# Reshaping a minibinder against a DUF2262 protein

The surface this binder covers, on a DUF2262 domain-containing protein from Bacillota, includes a hydrophobic patch between helix and strands and a stretch of sheet rich in acidic side chains. The 65-residue minibinder lays its second helix along the patch and its first against the sheet, with a loop connecting them. All structures and binding effects here are computed predictions, not laboratory measurements.

Target sequence: MSNIKYNEKEEAYELPYKLWDTSQTVRFYVESEEEIMKHLSVIAQKLAKLDGSRQHIAEQIIDDGFYEGSDAEALAKVLELRNVYVDLDDEDIVVCFETGTDDGYMKDFISVELFADMFEIIDWVNS

Starting binder: LSRRERREAIREHFLSGGEVPESLFSSKFRMSPEALERFADNFIEASIKAREEWAEENGVEPSPP

Modelled complex:
């Protein structure tokens, strides 16, 4: 039985999906069945990379100056996966999540995007 | 919308607590029940394979999706 749900507010499908040893909600922004089916393997590969990259992402957050501590293992344990989604537009496949908190372990909410084969950090300061 | 503009709109919508965006999210794409079942089955199969491949390449145990 499928656990896929359509999120009316986001106009996108969501499904439960284990990431970082917890069940997350992953949202899919897609325009057609053909488009999503064409890229399923690549989407799955990017999500597998995200699942396996918790420590690396923490290291990159520190290296890019978004976390004042130096202990990547400590940061990795508290990183949250919020607003996890896949955005699929033509040939471009992005897996993204947001992390940080206004009252938590980092001073700003950041986005972490897996675009090609690299994680990129986006700081949305002054929205 | 460009891909970057979509990303910014998605983030702003998330931060605003789900207030209705304008035409940015007005896509009406819906899948039939048969298409959803196909998507779910194929995606889980692809995910299991991708997790096994990641684990093999990195010398770890696979984490099921």
């Amino acid at each position: 039985m499928s656990n896929i749900k359509y999120n009316e507010k986001e106009e996108a499908y969501e499904l439960p999906y284990k990431l970082w040893d917890t069940s997350q909600t992953v949202r899919f922004y897609v325009e057609s069945e053909e488009e999503i089916m064409k890229h399923l393997s690549v989407i799955a590969q990017k999500l597998a990379k995200l699942d396996g990259s918790r420590q690396h992402i923490a290291e990159q957050i520190i290296d890019d100056g978004f976390y004042e501590g130096s202990d990547a293992e400590a940061l990795a344990k508290v990183l949250e996966l919020r607003n996890v989604y896949v955005d699929l537009d033509d040939e471009d496949i992005v897996v993204c999540f947001e992390t940080g908190t206004d009252d938590g372990y980092m001073k700003d909410f950041i986005s972490v995007e897996l675009f090609a084969d690299m994680f990129e950090i986006i700081d949305w300061v002054n929205s | 919308l460009s891909r970057r503009e979509r990303r910014e709109a998605i983030r702003e919508h998330f931060l605003s607590g789900g207030e209705v965006p304008e035409s940015l999210f007005s896509s009406k794409f819906r899948m039939s029940p048969e298409a959803l079942e196909r998507f779910a089955d194929n995606f889980i199969e692809a995910s299991i394979k991708a997790r096994e491949e990641w684990a093999e390449e990195n010398g770890v145990e696979p984490s099921p999706p």

Each mutant adds swaps to the best design so far and is compared with it. Swaps always refer to binder residues.

## R11L, F39Y and F43A

The thing to know about R11L, F39Y and F43A is that together they greatly weaken the predicted interaction. The binder's R11, in the first helix, lies against target E98 and W124. Its F39 and F43, in the second, cover the hydrophobic patch around target L15, F28 and L40. The mutant cannot be placed reliably. Losing a ring at 43 and adding a hydroxyl at 39 could both hurt, but neither is tested alone.

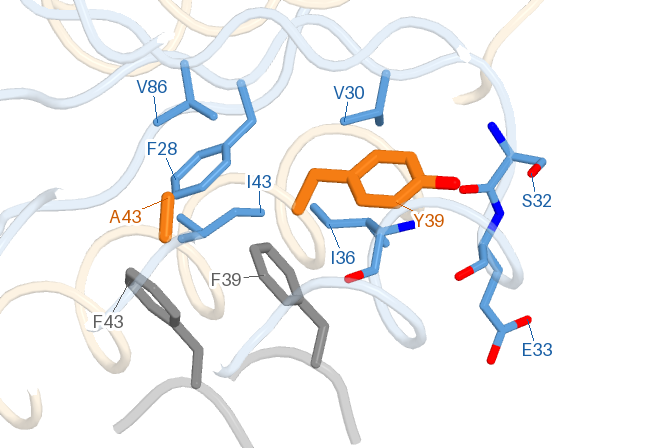
F39Y and F43A overlaid on the earlier pose near target F28, I36 and I43, with old side chains gray, new ones orange and target residues blue. Dashes in these pictures mark polar contacts in a single prediction; only those that persist from model to model count as bonds in the text.

## R4M and F43H

The R4M, F43H mutant is predicted to leave the binder far less able to bind, again without a dependable pose. The binder's R4 only grazes target I122 and W124, making position 43 the likelier cause. Histidine keeps a ring but brings polar nitrogens into a greasy site.

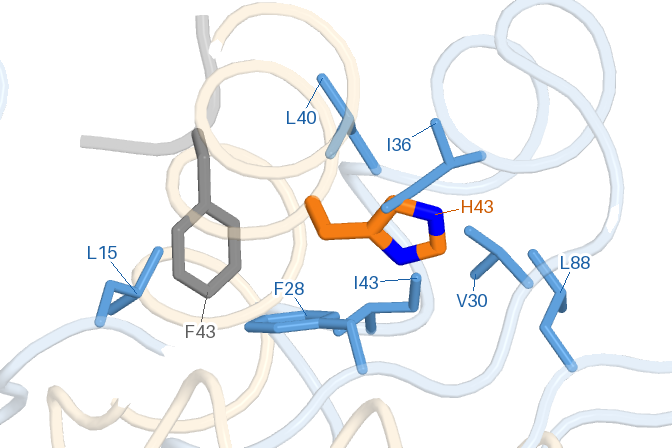
F43H overlaid on the earlier pose, among target L15, F28, L40 and I43.

## G18E and I44M

For predicted binding, G18E with I44M is beneficial, and this becomes the best design so far. The binder's loop residue G18 skims target K9, but neither E18 nor second-helix M44 holds a consistent contact in this model. The contacts do not explain the gain.

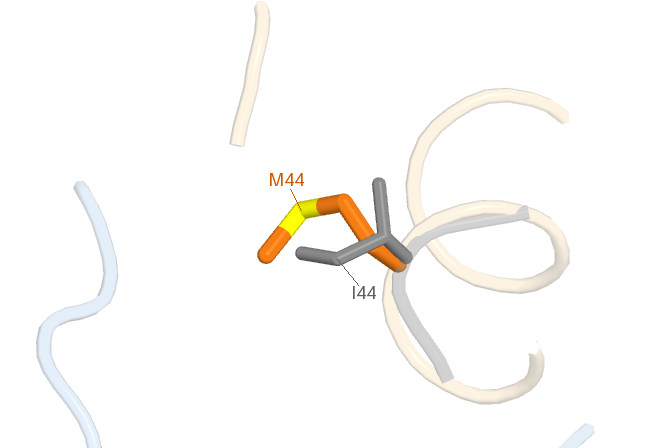
I44M, with no target residue close enough to draw.

## R3K, I10W and S23K

The R3K, I10W, S23K mutant is expected to keep about the same affinity, and is not carried forward. In the binder's first helix, residue 3 trades a salt bridge with target E113 for contacts with target Y29 and D87, while W10 loses isoleucine's hold on target Y29 and Y85. Loop residue K23 stays clear. Binder R4 takes over the bridge to E113, which may offset the losses.

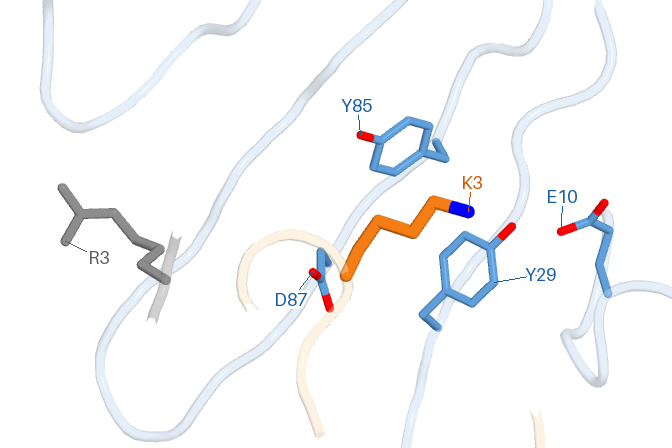
R3K near target Y29, Y85 and D87, with the old binder overlaid on the new pose.

## I10R and P65A

I10R with P65A appears detrimental to predicted binding and is set aside. The binder's R10 pairs with target D87 but leaves target Y85, and binder R6 loses its own bridge to D87. At the binder's tail, alanine gives up proline's contact with target Y17. The new salt bridge may simply replace an old one while nonpolar contact is lost.

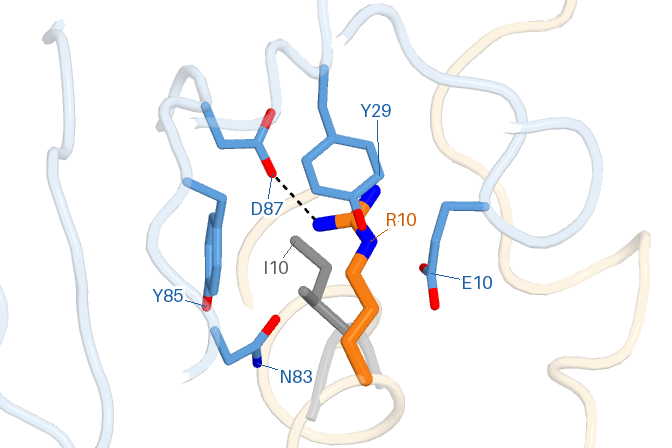
I10R beside target Y29, Y85 and D87.

## E8R and S63T

Carrying E8R and S63T, the modelled complex appears more stable, and both swaps are kept. In the binder's tail, T63 hydrogen-bonds to target D51, which serine only brushes in the preceding design. In the first helix, R8 loses glutamate's contact with target W124 and finds no lasting partner here, though positive charge plausibly suits the acidic sheet. The pose also shifts, so credit is hard to assign.

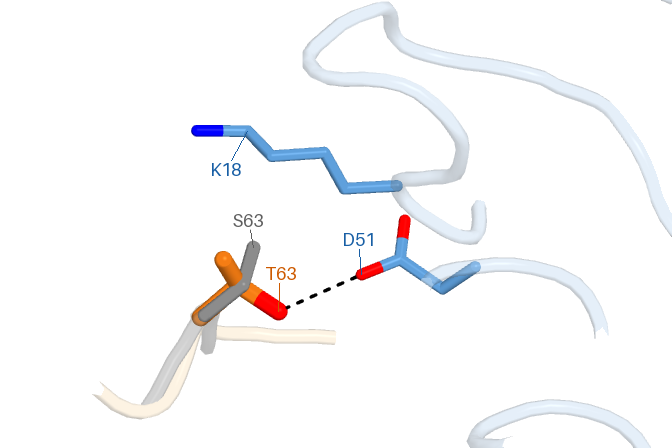
S63T beside target K18 and D51.

## H13Y and F14E

The thing to know about H13Y with F14E is that it leaves the predicted interaction about the same, so the mutant is not kept. Neither first-helix position engages the target consistently beforehand. Binder Y13 stays free, and E14 approaches the like-charged target E10. New hydrogen bonds from binder R3 to target Y29 and D89 may balance that repulsion.

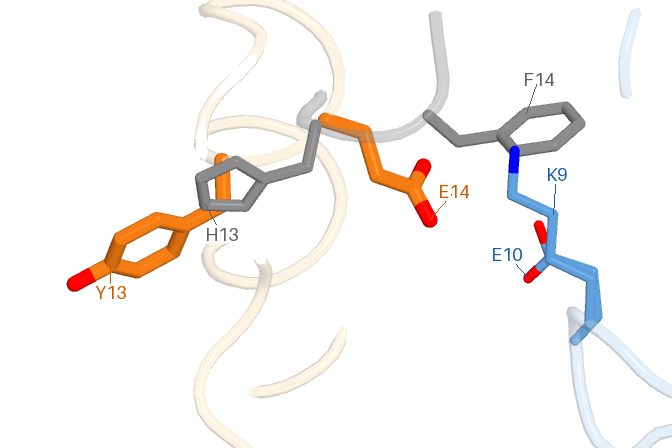
H13Y and F14E near target K9 and E10.

## S27R and P65M

The S27R, P65M mutant is predicted to be less able to bind and is dropped. Binder loop residue 27 moves from grazing target E11 to grazing target E31. M65 preserves the tail's contact with target Y17, but binder M44, which by now rests against that tyrosine, loses it. That loss, or the loss of proline's rigidity, may contribute.

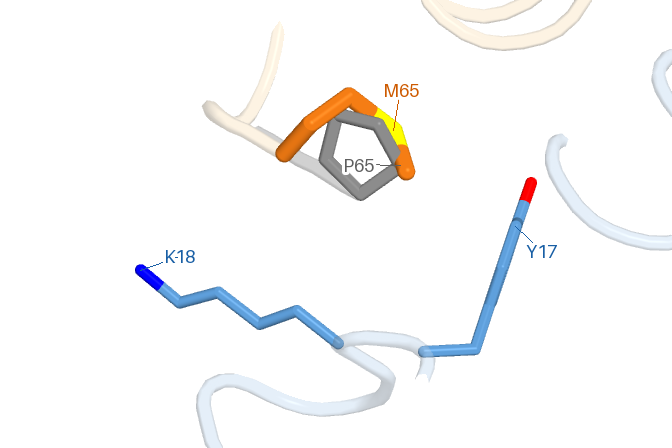
P65M beside target Y17 and K18.

## F25E, A50Y and R51D

For predicted binding, F25E, A50Y and R51D together are very harmful, leaving no trustworthy pose. Binder loop residue F25 has no regular partner, but second-helix A50 fits against target A44 and Q45, and R51 bonds to target D51 and the K18 backbone. Tyrosine probably crowds the helix, while aspartate would turn a salt bridge into repulsion.

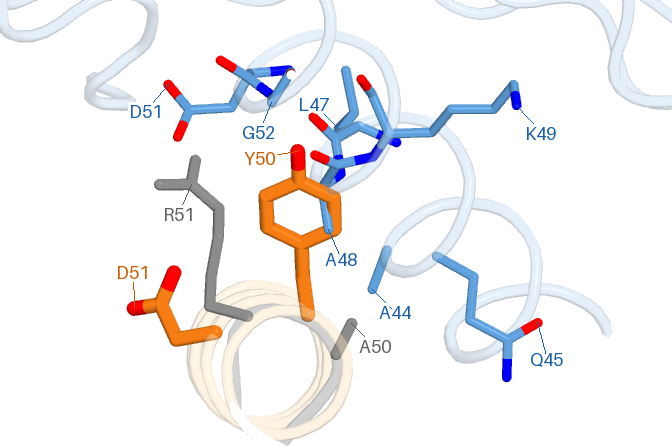
A50Y and R51D overlaid on the earlier pose, near target A44, Q45, A48 and D51.

## F14Y and M44I

The F14Y, M44I mutant is expected to lose affinity and is discarded. Binder Y14 gains a hydrogen bond to the target K9 backbone and touches target E10, yet restoring isoleucine at 44 removes the contact with target Y17. This hints that methionine's longer reach is useful, although the reversal is not tested alone.

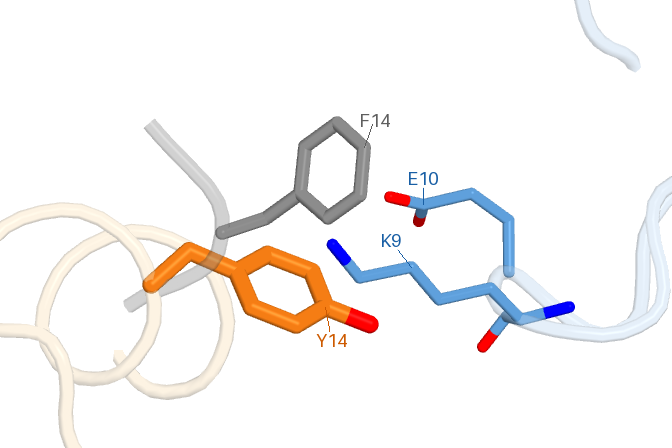
F14Y beside target K9 and E10.

## F29M and R30K

F29M with R30K appears detrimental in the prediction, and neither is retained. In the binder's loop, F29 lies across target V30 through E33, whereas methionine makes only glancing contacts. K30 preserves arginine's contact with target Y6 and salt bridge with target E8, so the missing ring is the likelier cause.

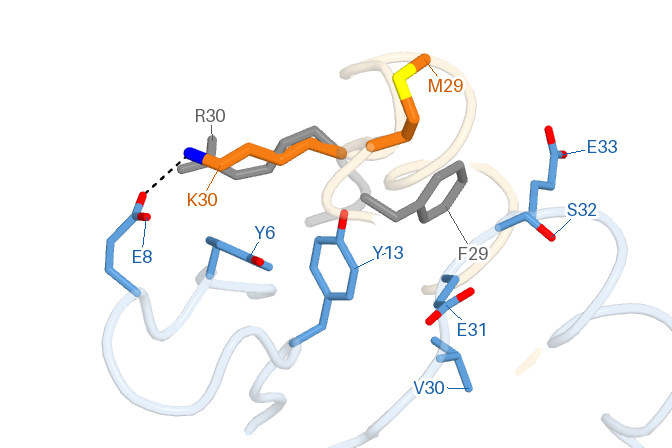
F29M and R30K with target Y6, E8 and V30 through E33.

## E12R, F14E and F25R

Carrying E12R, F14E and F25R, the modelled complex appears more stable, making this the best design so far. None of these binder positions has a firm contact beforehand. Now first-helix R12 rests against target W124 and hydrogen-bonds to target S127, while loop residue R25 skirts target K9 and E11. Binder E14 again sits near target E10. Since F14E brought no gain alongside H13Y, the arginines are the more plausible contributors.

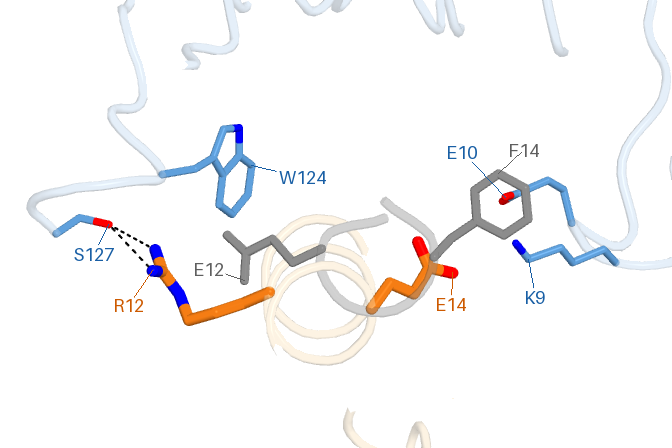
E12R and F14E with target K9, E10, W124 and S127.

## E37Q and F39M

The thing to know about E37Q with F39M is that predicted binding hardly changes, and the mutant is not adopted. In the binder's second helix, residue 37 stays peripheral, near target M1. M39 lets go of target I4, L15 and F28 but keeps I36 and L40 and adds M37. A flexible hydrophobic side chain seems an adequate substitute for this ring.

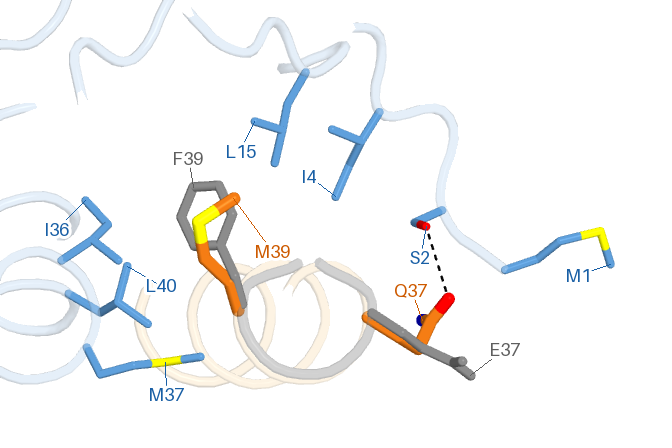
E37Q and F39M near target M1, I36, M37 and L40.

## R11P and A35L

The R11P, A35L mutant is predicted to leave the binder less able to bind, so it is passed over. Binder P11 still touches target W124 but loses the salt bridge to target E98, and proline may distort the first helix. Nearby, binder L15 loses target F109. In the second helix, L35 keeps target E33 and adds target M37, apparently too little to compensate.

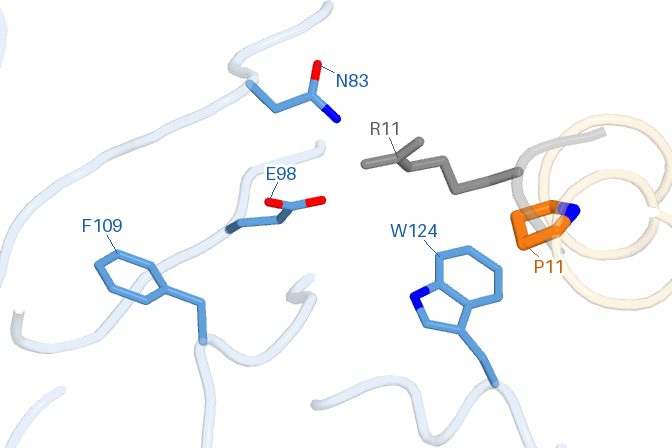
R11P near target E98, F109 and W124.

## S23E, K49E and P64E

For predicted binding, S23E, K49E and P64E together are inconsequential, and they are left out. Binder positions 23, in the loop, and 49, in the second helix, stay away from the target, while tail position 64 only brushes target K18 before and after. Such exposed sites seem to tolerate added negative charge.

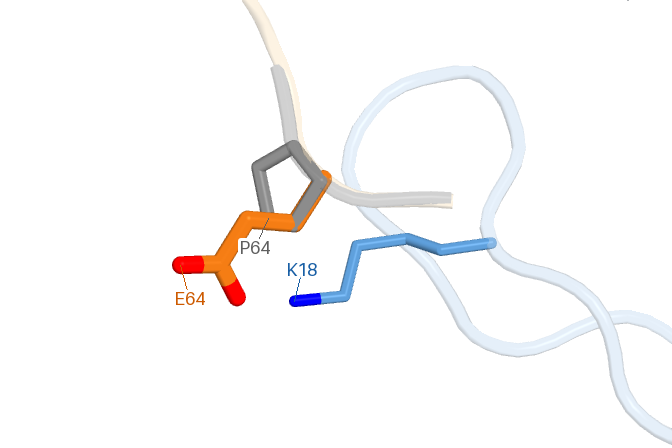
P64E beside target K18.

## F39K, N42F and F43Y

The F39K, N42F, F43Y mutant is expected to lose much of its affinity, and no reliable pose emerges. All three binder positions face the target from the second helix, N42 against target M37. Lysine at 39 and tyrosine at 43 would put a charge and a hydroxyl into the hydrophobic patch, probably at a heavy cost, while F42 adds bulk beside them.

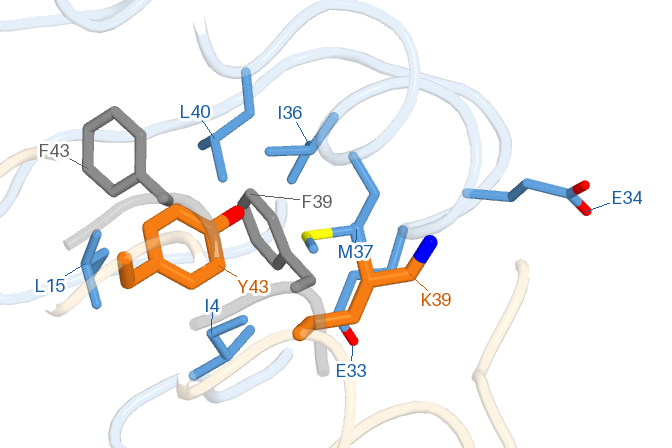
F39K and F43Y overlaid on the earlier pose, near target I4, L15, I36 and L40.

## What this target wants

The best design overall carries E8R, E12R, F14E, G18E, F25R, I44M and S63T. It is predicted to bind far better than the start, with a confidently modelled interface.

Final binder: LSRRERRRAIRRHELSGEEVPESLRSSKFRMSPEALERFADNFMEASIKAREEWAEENGVEPTPP

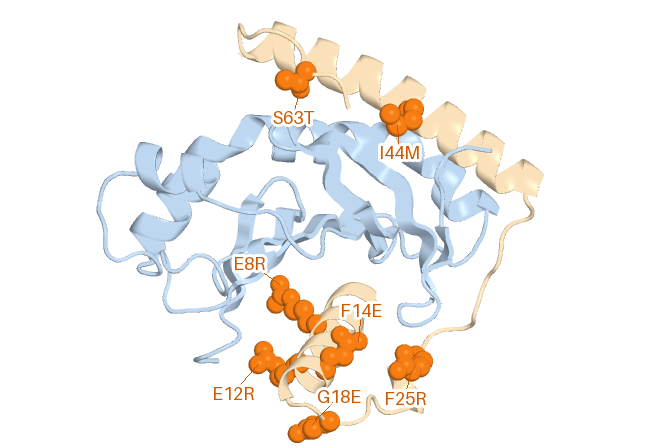
The whole final complex, with the target pale blue, the binder pale orange and side chains that differ from the start as orange spheres.

The predictions favor a hydrophobic anchor on the binder's second helix: phenylalanine at 43 and phenylalanine or methionine at 39, covering the patch around target L40. Every mutant that replaces F43 fares far worse, though each carries other swaps too. Further along, they favor a small residue at 50, arginine at 51 and threonine at 63 near target D51, and M44 and P65 against target Y17. The binder's loop does best with an aromatic ring at 29 and a positive charge at 30.

On the first helix, the models favor arginines facing the acidic sheet. In the final complex, binder R3, R4, R7, R8 and R11 form salt bridges across a surface that includes target D87, E98, E113 and E120, while R12 reaches target W124 and S127. The predictions argue against polar or charged groups in the hydrophobic patch, bulk at binder position 50, an acid facing target D51, and proline within the first helix.